# A minibinder against ribosomal protein uL5

The starting design is a helical minibinder of 64 residues that lies across a sheet and neighbouring loops of its target, large ribosomal subunit protein uL5. All structures and outcomes here are computed predictions, and none has been confirmed by experiment.

Target sequence: MNPMEEVIIDKVVVNIGVGQAGDRLTKAAKVLEMLTGHKATNTLAKKSIRDFNIRKRLPIGVKVTLRKKDAMEFLQKAFYVKDYKITDYSFDKHGNAYFGISDYTDFKGMKYDPDIGIFGMDVAIVFRRRGGYRIERRRIGSKTIPNSIRVRKEEAQDFLQKNFKVTVVR

Starting design: GKSAEELAREALASGEYTHADIAEMLYENIDAKDALEFLDRAAGDPRIKEIGMIYRMMLLIENQ

A model of the two together, with the target as the first chain:
């Protein structure tokens, strides 16, 4: 395999949706910081992201974006919670994968804290090629990226099977 | 063009598409306002609820 065509993880995004600002949102951010070691950011800014009405539909929440070693370490812990299984239905045609964890206390080393409460989270795994052009939805559109650069679903599944010993189930 | 509901339900009925594929179809082909309205309305169906979760994660990824 050409090393520059190697599939790697671009980022892992972890989101906790809360539905409203306030104390619970602060606690959700604390959960993400304890799990990842990174400060969380709010998932809804008051400023419109081009489409003001989308802001009303997105749940208020917090997220962390993890890269490189931090992404790999989080995924290892998350797959342990998922019993090393991921469904085929969770992969899109670009090979990105999505899954939920219902309770942060299922992570190894995490204890229930009644002052924090219970939170679930949603995880997205974004792949790219090592030598591929990084897809940023800002100025350079994905429309100009050749199909040969796209990560295929099967390649993303193989990556997860090889690196994390997960089983893709139907 | 098809509505969000027509696209999603036809794709589900075909059995040929994953939930993530359907979320991507909505993301690429349906106005976000209309897609979210449908996804919220039909979230009583567990399959639509999962499609909605994936769709919202796609929106979050786009804005980075």
């Amino acid at each position: 395999m050409n090393p520059m065509e190697e599939v790697i993880i671009d980022k892992v995004v972890v989101n906790i949706g809360v539905g409203q600002a306030g104390d619970r949102l602060t606690k959700a951010a604390k959960v993400l910081e304890m799990l990842t070691g990174h400060k969380a950011t709010n998932t809804l800014a008051k400023k419109s992201i081009r489409d003001f009405n989308i802001r009303k539909r997105l749940p208020i929440g917090v997220k962390v974006t993890l890269r490189k070693k931090d992404a790999m370490e989080f995924l290892q812990k998350a797959f342990y919670v998922k019993d090393y299984k991921i469904t085929d239905y969770s992969f899109d045609k670009h090979g990105n994968a999505y899954f939920g964890i219902s309770d942060y206390t299922d992570f190894k080393g995490m204890k229930y804290d009644p002052d924090i409460g219970i939170f679930g989270m949603d995880v997205a795994i974004v792949f790219r090629r090592r030598g591929g052009y990084r897809i940023e939805r800002r100025r350079i559109g994905s429309k100009t990226i050749p199909n040969s650069i796209r990560v295929r679903k099967e390649e993303a599944q193989d990556f997860l099977q090889k690196n994390f010993k997960v089983t893709v189930v139907r | 063009g098809k509505s969000a509901e027509e696209l999603a339900r036809e794709a589900l009925a075909s059995g040929e598409y994953t939930h993530a594929d359907i979320a991507e179809m909505l993301y690429e082909n349906i106005d976000a306002k209309d897609a979210l309205e449908f996804l919220d309305r039909a979230a009583g169906d567990p399959r639509i609820k999962e499609i909605g979760m994936i769709y919202r994660m796609m929106l979050l990824i786009e804005n980075q």

Binder helix 4 covers the sheet, where its M57 rests among target V13, N15, Y98, D122, V123 and A124. Binder helix 2 and the preceding T18 follow the target from Y89 to H94, with several hydrogen bonds to its backbone. Binder helix 3 reaches toward target I54 and R57. Each step mutates the incumbent, meaning the best design so far.

## The Y98 patch and the helices on either side

Step 1 makes M58V in helix 4, and the modelled complex appears more stable than that of the starting design. The methionine lies against target D92 and Y98, whereas the valine touches only Y98. Nearby, binder D21 gains a hydrogen bond to the backbone of target K93, and binder E24 shifts its packing from target K93 to D92. The shorter side chain may give helix 2 room to settle. M58V is carried forward.

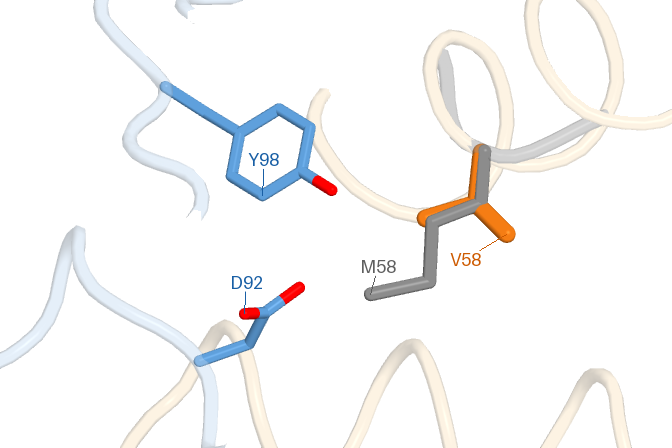
M58V beside target D92 and Y98, with the old side chain in gray, the new one in orange and target residues in blue. Only one of the repeated predictions is pictured each time, with dashes for its possible hydrogen bonds; the discussion ignores those that don't recur across predictions.

In step 2 the binder is given A20I in helix 2 and E37D in helix 3, and is predicted to bind far worse than the incumbent. Binder A20 makes a backbone hydrogen bond with target Y89 and nestles against F91, D92 and Y98, while binder E37 only grazes target R57. The variant has no reliable placement. Crowding by isoleucine is a plausible cause, though the two mutations are not separated.

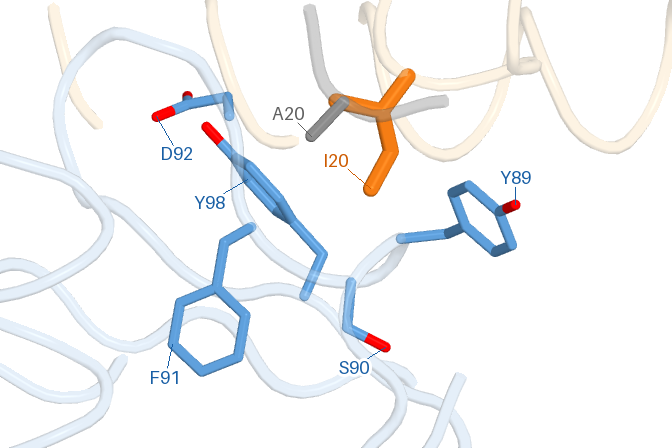
A20I with target Y89, S90, F91, D92 and Y98.

Step 3 pairs A32E with L36V in helix 3, which is expected to make the binder stick less tightly. In the incumbent, A32 meets target I54, and L36 meets target R57 and L58. The variant's pose is uncertain, but adding a charge and shortening a leucine could each weaken this largely nonpolar packing.

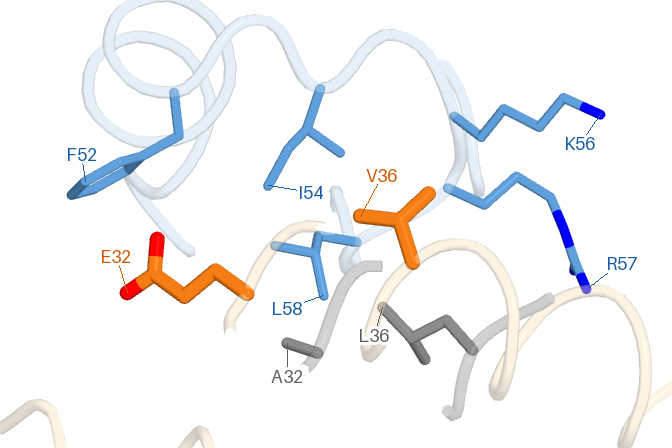
A32E and L36V with target F52, I54, K56, R57 and L58.

Carrying L36E and M53L in step 4, the computed complex appears less stable than the incumbent. Binder L36 had leaned on target R57 and L58, and binder M53, in helix 4, on target Y98, F99 and D122. No dependable pose shows whether the glutamate reaches the arginine. Either the loss of leucine packing or a branched replacement for the flexible methionine could be responsible.

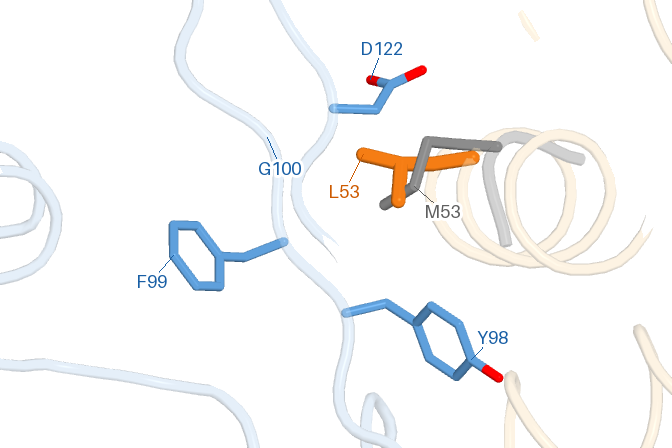
M53L with target Y98, F99, G100 and D122.

Given A20R alone in step 5, the binder is expected to bind far worse. It can no longer be placed with confidence. The alanine sits where the two backbones meet, enclosed by target Y89, F91, D92 and Y98. Lack of room would account for both this result and the one involving isoleucine.

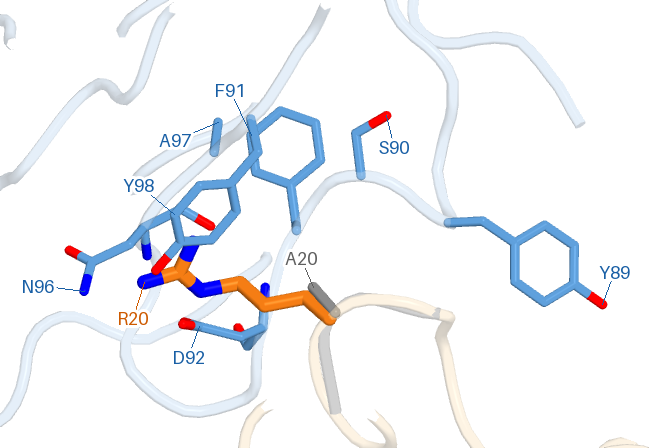
A20R laid onto the earlier design's pose, with target residues including Y89, F91, D92 and Y98.

In step 6, D40A and M53R together loosen the predicted hold on the target. The first removes the helix 3 carboxylate that forms a salt bridge with target R57. The second puts a charge where methionine fits against target Y98, F99 and D122. Arginine might in principle pair with that aspartate, but there is no trustworthy pose, and the loss cannot be assigned to either mutation.

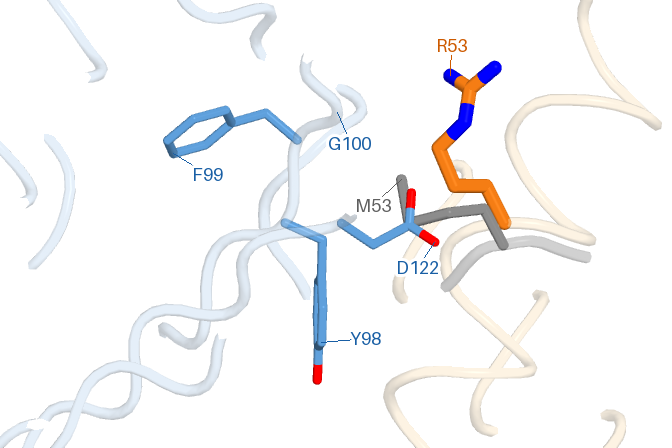
M53R with target Y98, F99, G100 and D122.

## The end of helix 4 on the sheet

With I61V in step 7, the modelled complex appears about as stable as the incumbent. The isoleucine brushes target K11, V13, Y98, A124 and V126. The valine rests on V126, and binder Q64 gains a hydrogen bond to target T65. The extra methyl group seems to contribute little, and the incumbent keeps I61.

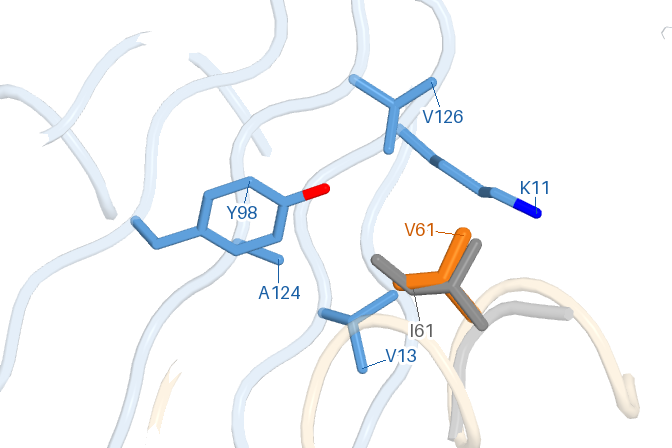
I61V with target K11, V13, Y98, A124 and V126.

If the binder is given V58L, as in step 8, it is predicted to bind far worse. The valine sits against target Y98, and the leucine variant finds no convincing pose. Since valine also outperforms methionine, this position seems to need a short side chain, and being hydrophobic is not enough.

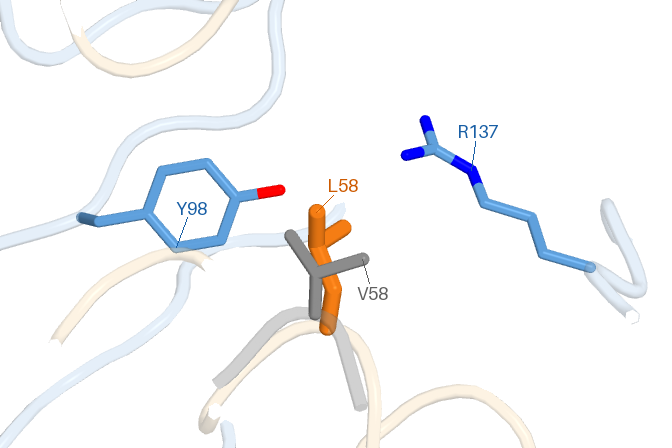
V58L with target Y98 and R137.

## The flanks at target Y89 and R57

Put simply, H19L in step 9 is predicted to make the binder stick more tightly. At the start of helix 2, the histidine already touches target Y89. The leucine keeps that contact and adds a hydrogen bond between their backbones, suggesting that it seats the helix better. Elsewhere, binder A20 gains contact with target S90, binder E50 meets target Y89, and binder E37 forms a salt bridge with target R57. H19L joins M58V in the incumbent.

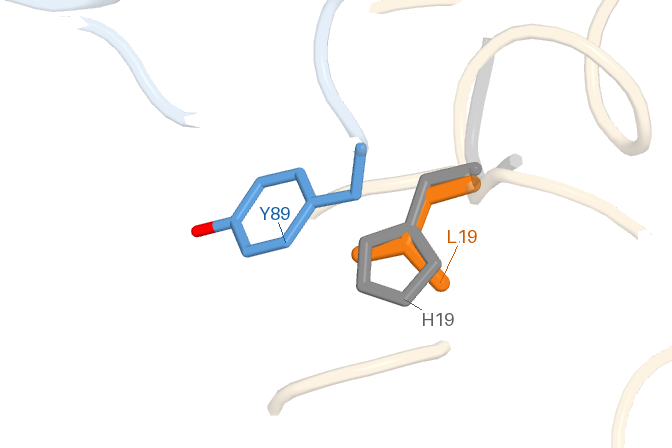
H19L with target Y89.

Carrying E37Q in step 10, the predicted complex appears less stable than the incumbent. The glutamate lies against target R57 and pairs with its charge, while the glutamine makes no lasting target contact. Binder E24 gains a hydrogen bond to target H94, apparently too little to compensate. Because the two side chains are similar in size, the lost charge is the likely cause.

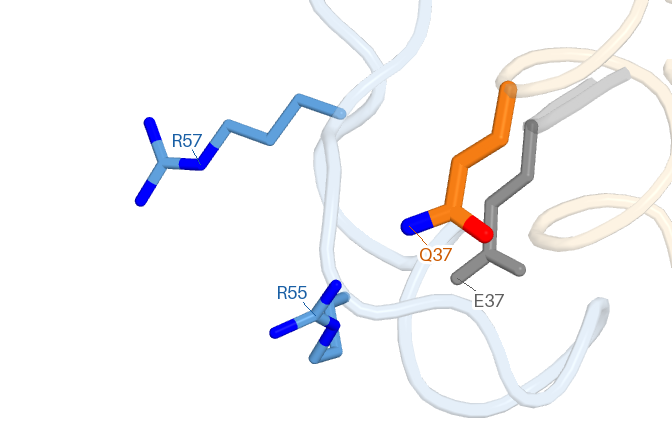
E37Q with target R55 and R57.

## Around target Y98 and the D92 loop

Step 11 gives the binder I54A in helix 4, and it is expected to bind far worse. Binder I54 presses on target Y98, and with alanine there the binder has no well-defined placement. In this background, the larger side chain probably supplies needed packing against the aromatic ring.

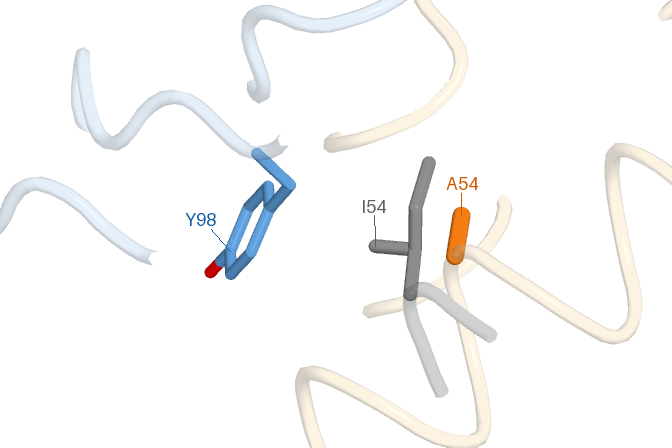
I54A laid onto the earlier design's pose, with target Y98.

Step 12 combines E24R in helix 2 with I61V, and the binder is predicted to stick far more tightly. Binder E24 had placed a negative charge near target D92. The arginine forms a salt bridge there, lies along target D92, K93 and H94, and hydrogen bonds to Y98. Binder V61 touches target V13 as well as V126, while binder E37 loses its hold on target R57. Since I61V alone changed little earlier, turning repulsion into attraction probably explains most of the gain. Both mutations are kept.

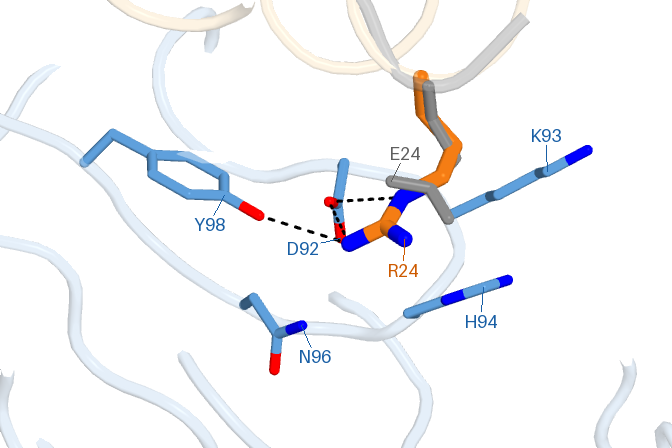
E24R with target D92, K93, H94, N96 and Y98.

With I54A and L59R in helix 4, the computed complex of step 13 appears more stable than the incumbent. Binder A54 still touches target Y98, and binder M53 gains contact with it too. Binder L59 had rested on target I54 and L58, whereas the arginine sits near the like charge of target K46. Binder K33 and L36 both lose contact with target R57.

These contacts do not readily explain the gain. The contrast with step 11 suggests that the effect of I54A depends on its surroundings, which now include binder R24, R59 and V61. Both mutations enter the incumbent, with neither credited alone.

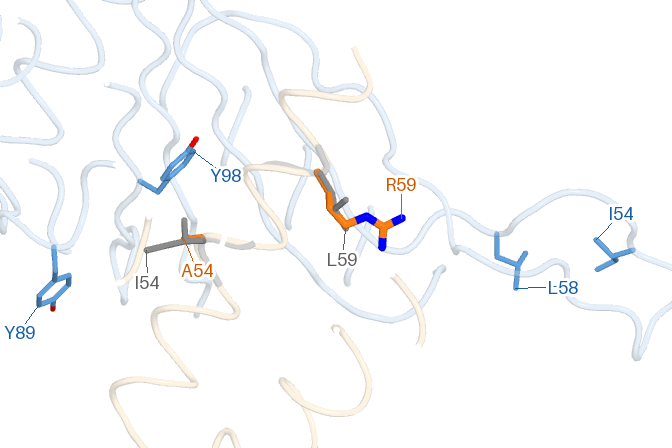
Binder mutations L59R and I54A with target I54, L58, Y89 and Y98.

Given T18F and M53H in step 14, the binder is predicted to bind far worse. Binder T18, in the loop before helix 2, touches target Y89 and hydrogen bonds to the backbone of F91. Binder M53 covers target Y98, F99 and D122. No reliable pose emerges. Phenylalanine is bulky and lacks threonine's hydroxyl, and histidine is more polar and rigid than methionine, so either could disturb the fit.

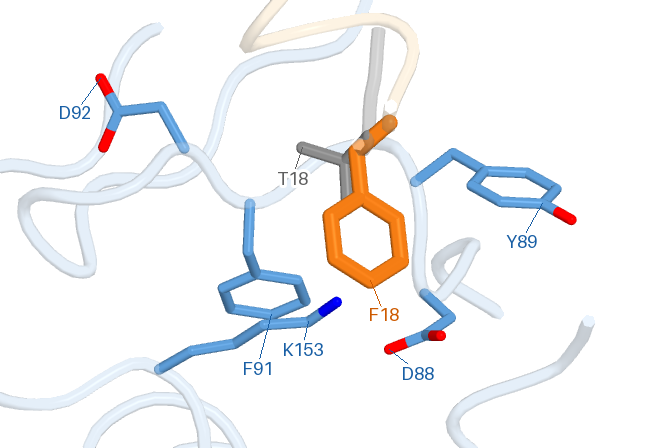
T18F with target D88, Y89, F91, D92 and K153.

In step 15, D21N in helix 2 is expected to make the binder stick far less tightly. Both residues hydrogen bond to the backbone of target K93, and the packing merely moves from target D92 to K93. So small a shift does not explain so large a loss. The negative charge may matter, perhaps by complementing target K93 or steadying binder R24.

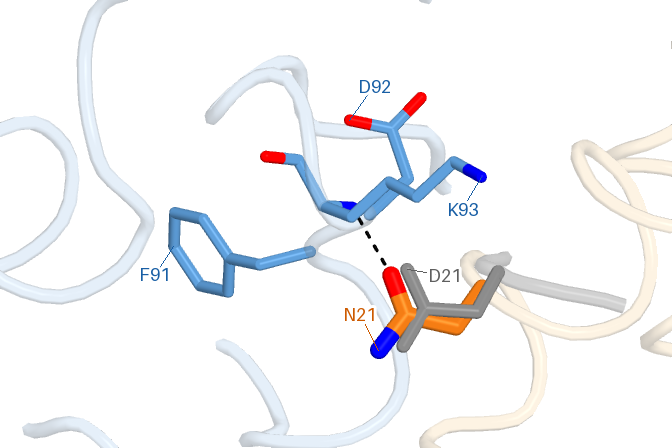
D21N with target F91, D92 and K93.

## Target K46 and the face of the sheet

Carrying A8V and A32E in step 16, the modelled complex appears about as stable as the incumbent. Position 8, in helix 1, has no persistent target contact with either residue. Binder A32 only skims target K46, and the glutamate rests against it without a salt bridge. Binder D21 also gains contact with target K93. Both mutated sites seem peripheral in this design, and neither mutation is kept.

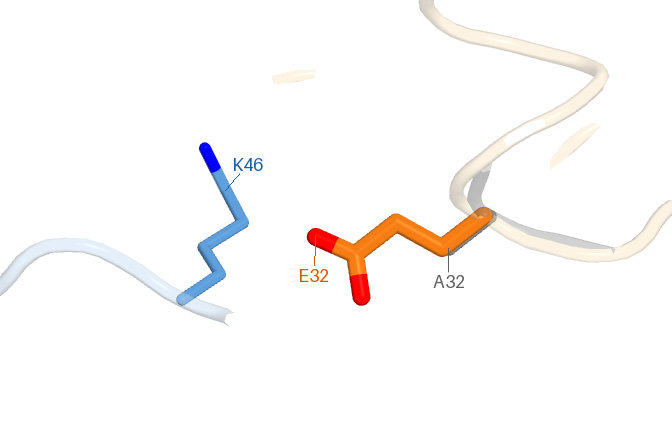
A32E with target K46.

In step 17 the binder receives L60M and V61M in helix 4, and is predicted to bind far worse. Position 60 keeps target N15 and T43 and adds V13 and K63. Position 61 keeps target V126 and adds V13, Y98 and A124. Meanwhile, binder R24 loses its packing against target D92. The longer side chains touch more of the sheet, but one or both may push the binder out of its preferred seat.

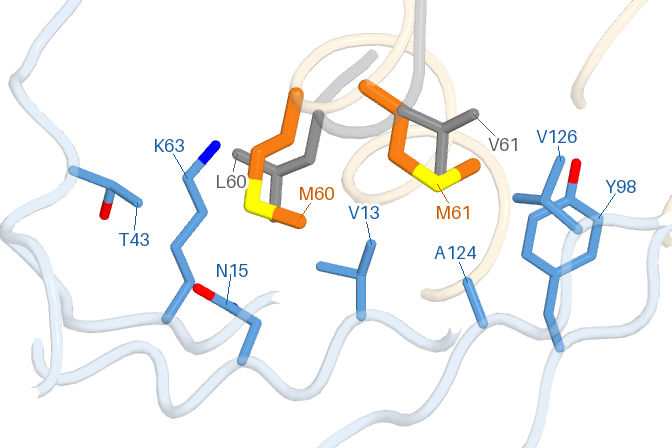
V61M and L60M with target V13, N15, T43, K63, Y98, A124 and V126.

## The whole interface

The best design is the incumbent from step 13, carrying H19L, E24R, I54A, M58V, L59R and I61V. Its predicted binding is far better than that of the starting design.

Final design: GKSAEELAREALASGEYTLADIARMLYENIDAKDALEFLDRAAGDPRIKEIGMAYRMVRLVENQ

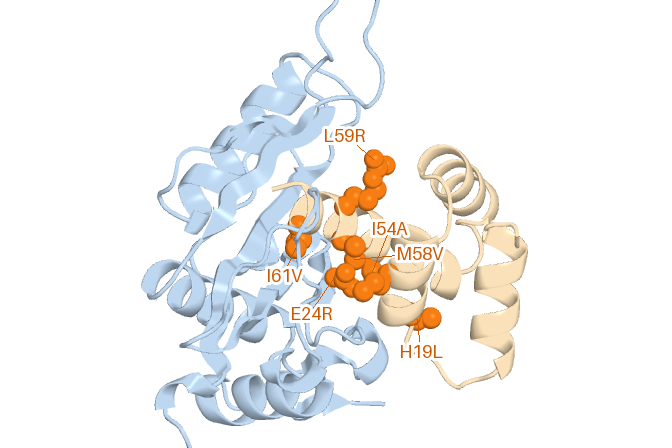
The whole final complex, with the target in pale blue, the binder in pale orange and side chains that differ from the start as orange spheres.

The predictions favor a binder that fits closely along target Y89 to H94. Binder T18, L19 and A20 hydrogen bond to the target backbone, with leucine preferred to histidine at 19 and a very small residue wanted at 20. The favored charges are aspartate at 21 and arginine at 24, opposite target D92. Binder E28 also pairs with target K93, though it is never varied.

On the sheet, the predictions favor compact nonpolar packing from helix 4. Binder M57, also untested, spreads across the strands, supported by M53, L60 and valine at 58. Position 61 accepts valine or isoleucine, while alanine at 54 depends on context. Helix 3 benefits from an acid at 37 while it reaches target R57, but makes no steady contact in the final design.

The predictions argue against bulk at binder position 20, a neutral amide at 21, an acid at 24, longer side chains at 58, and methionines at 60 and 61 together. Close fit and matching charge appear to count for more than touching additional target residues.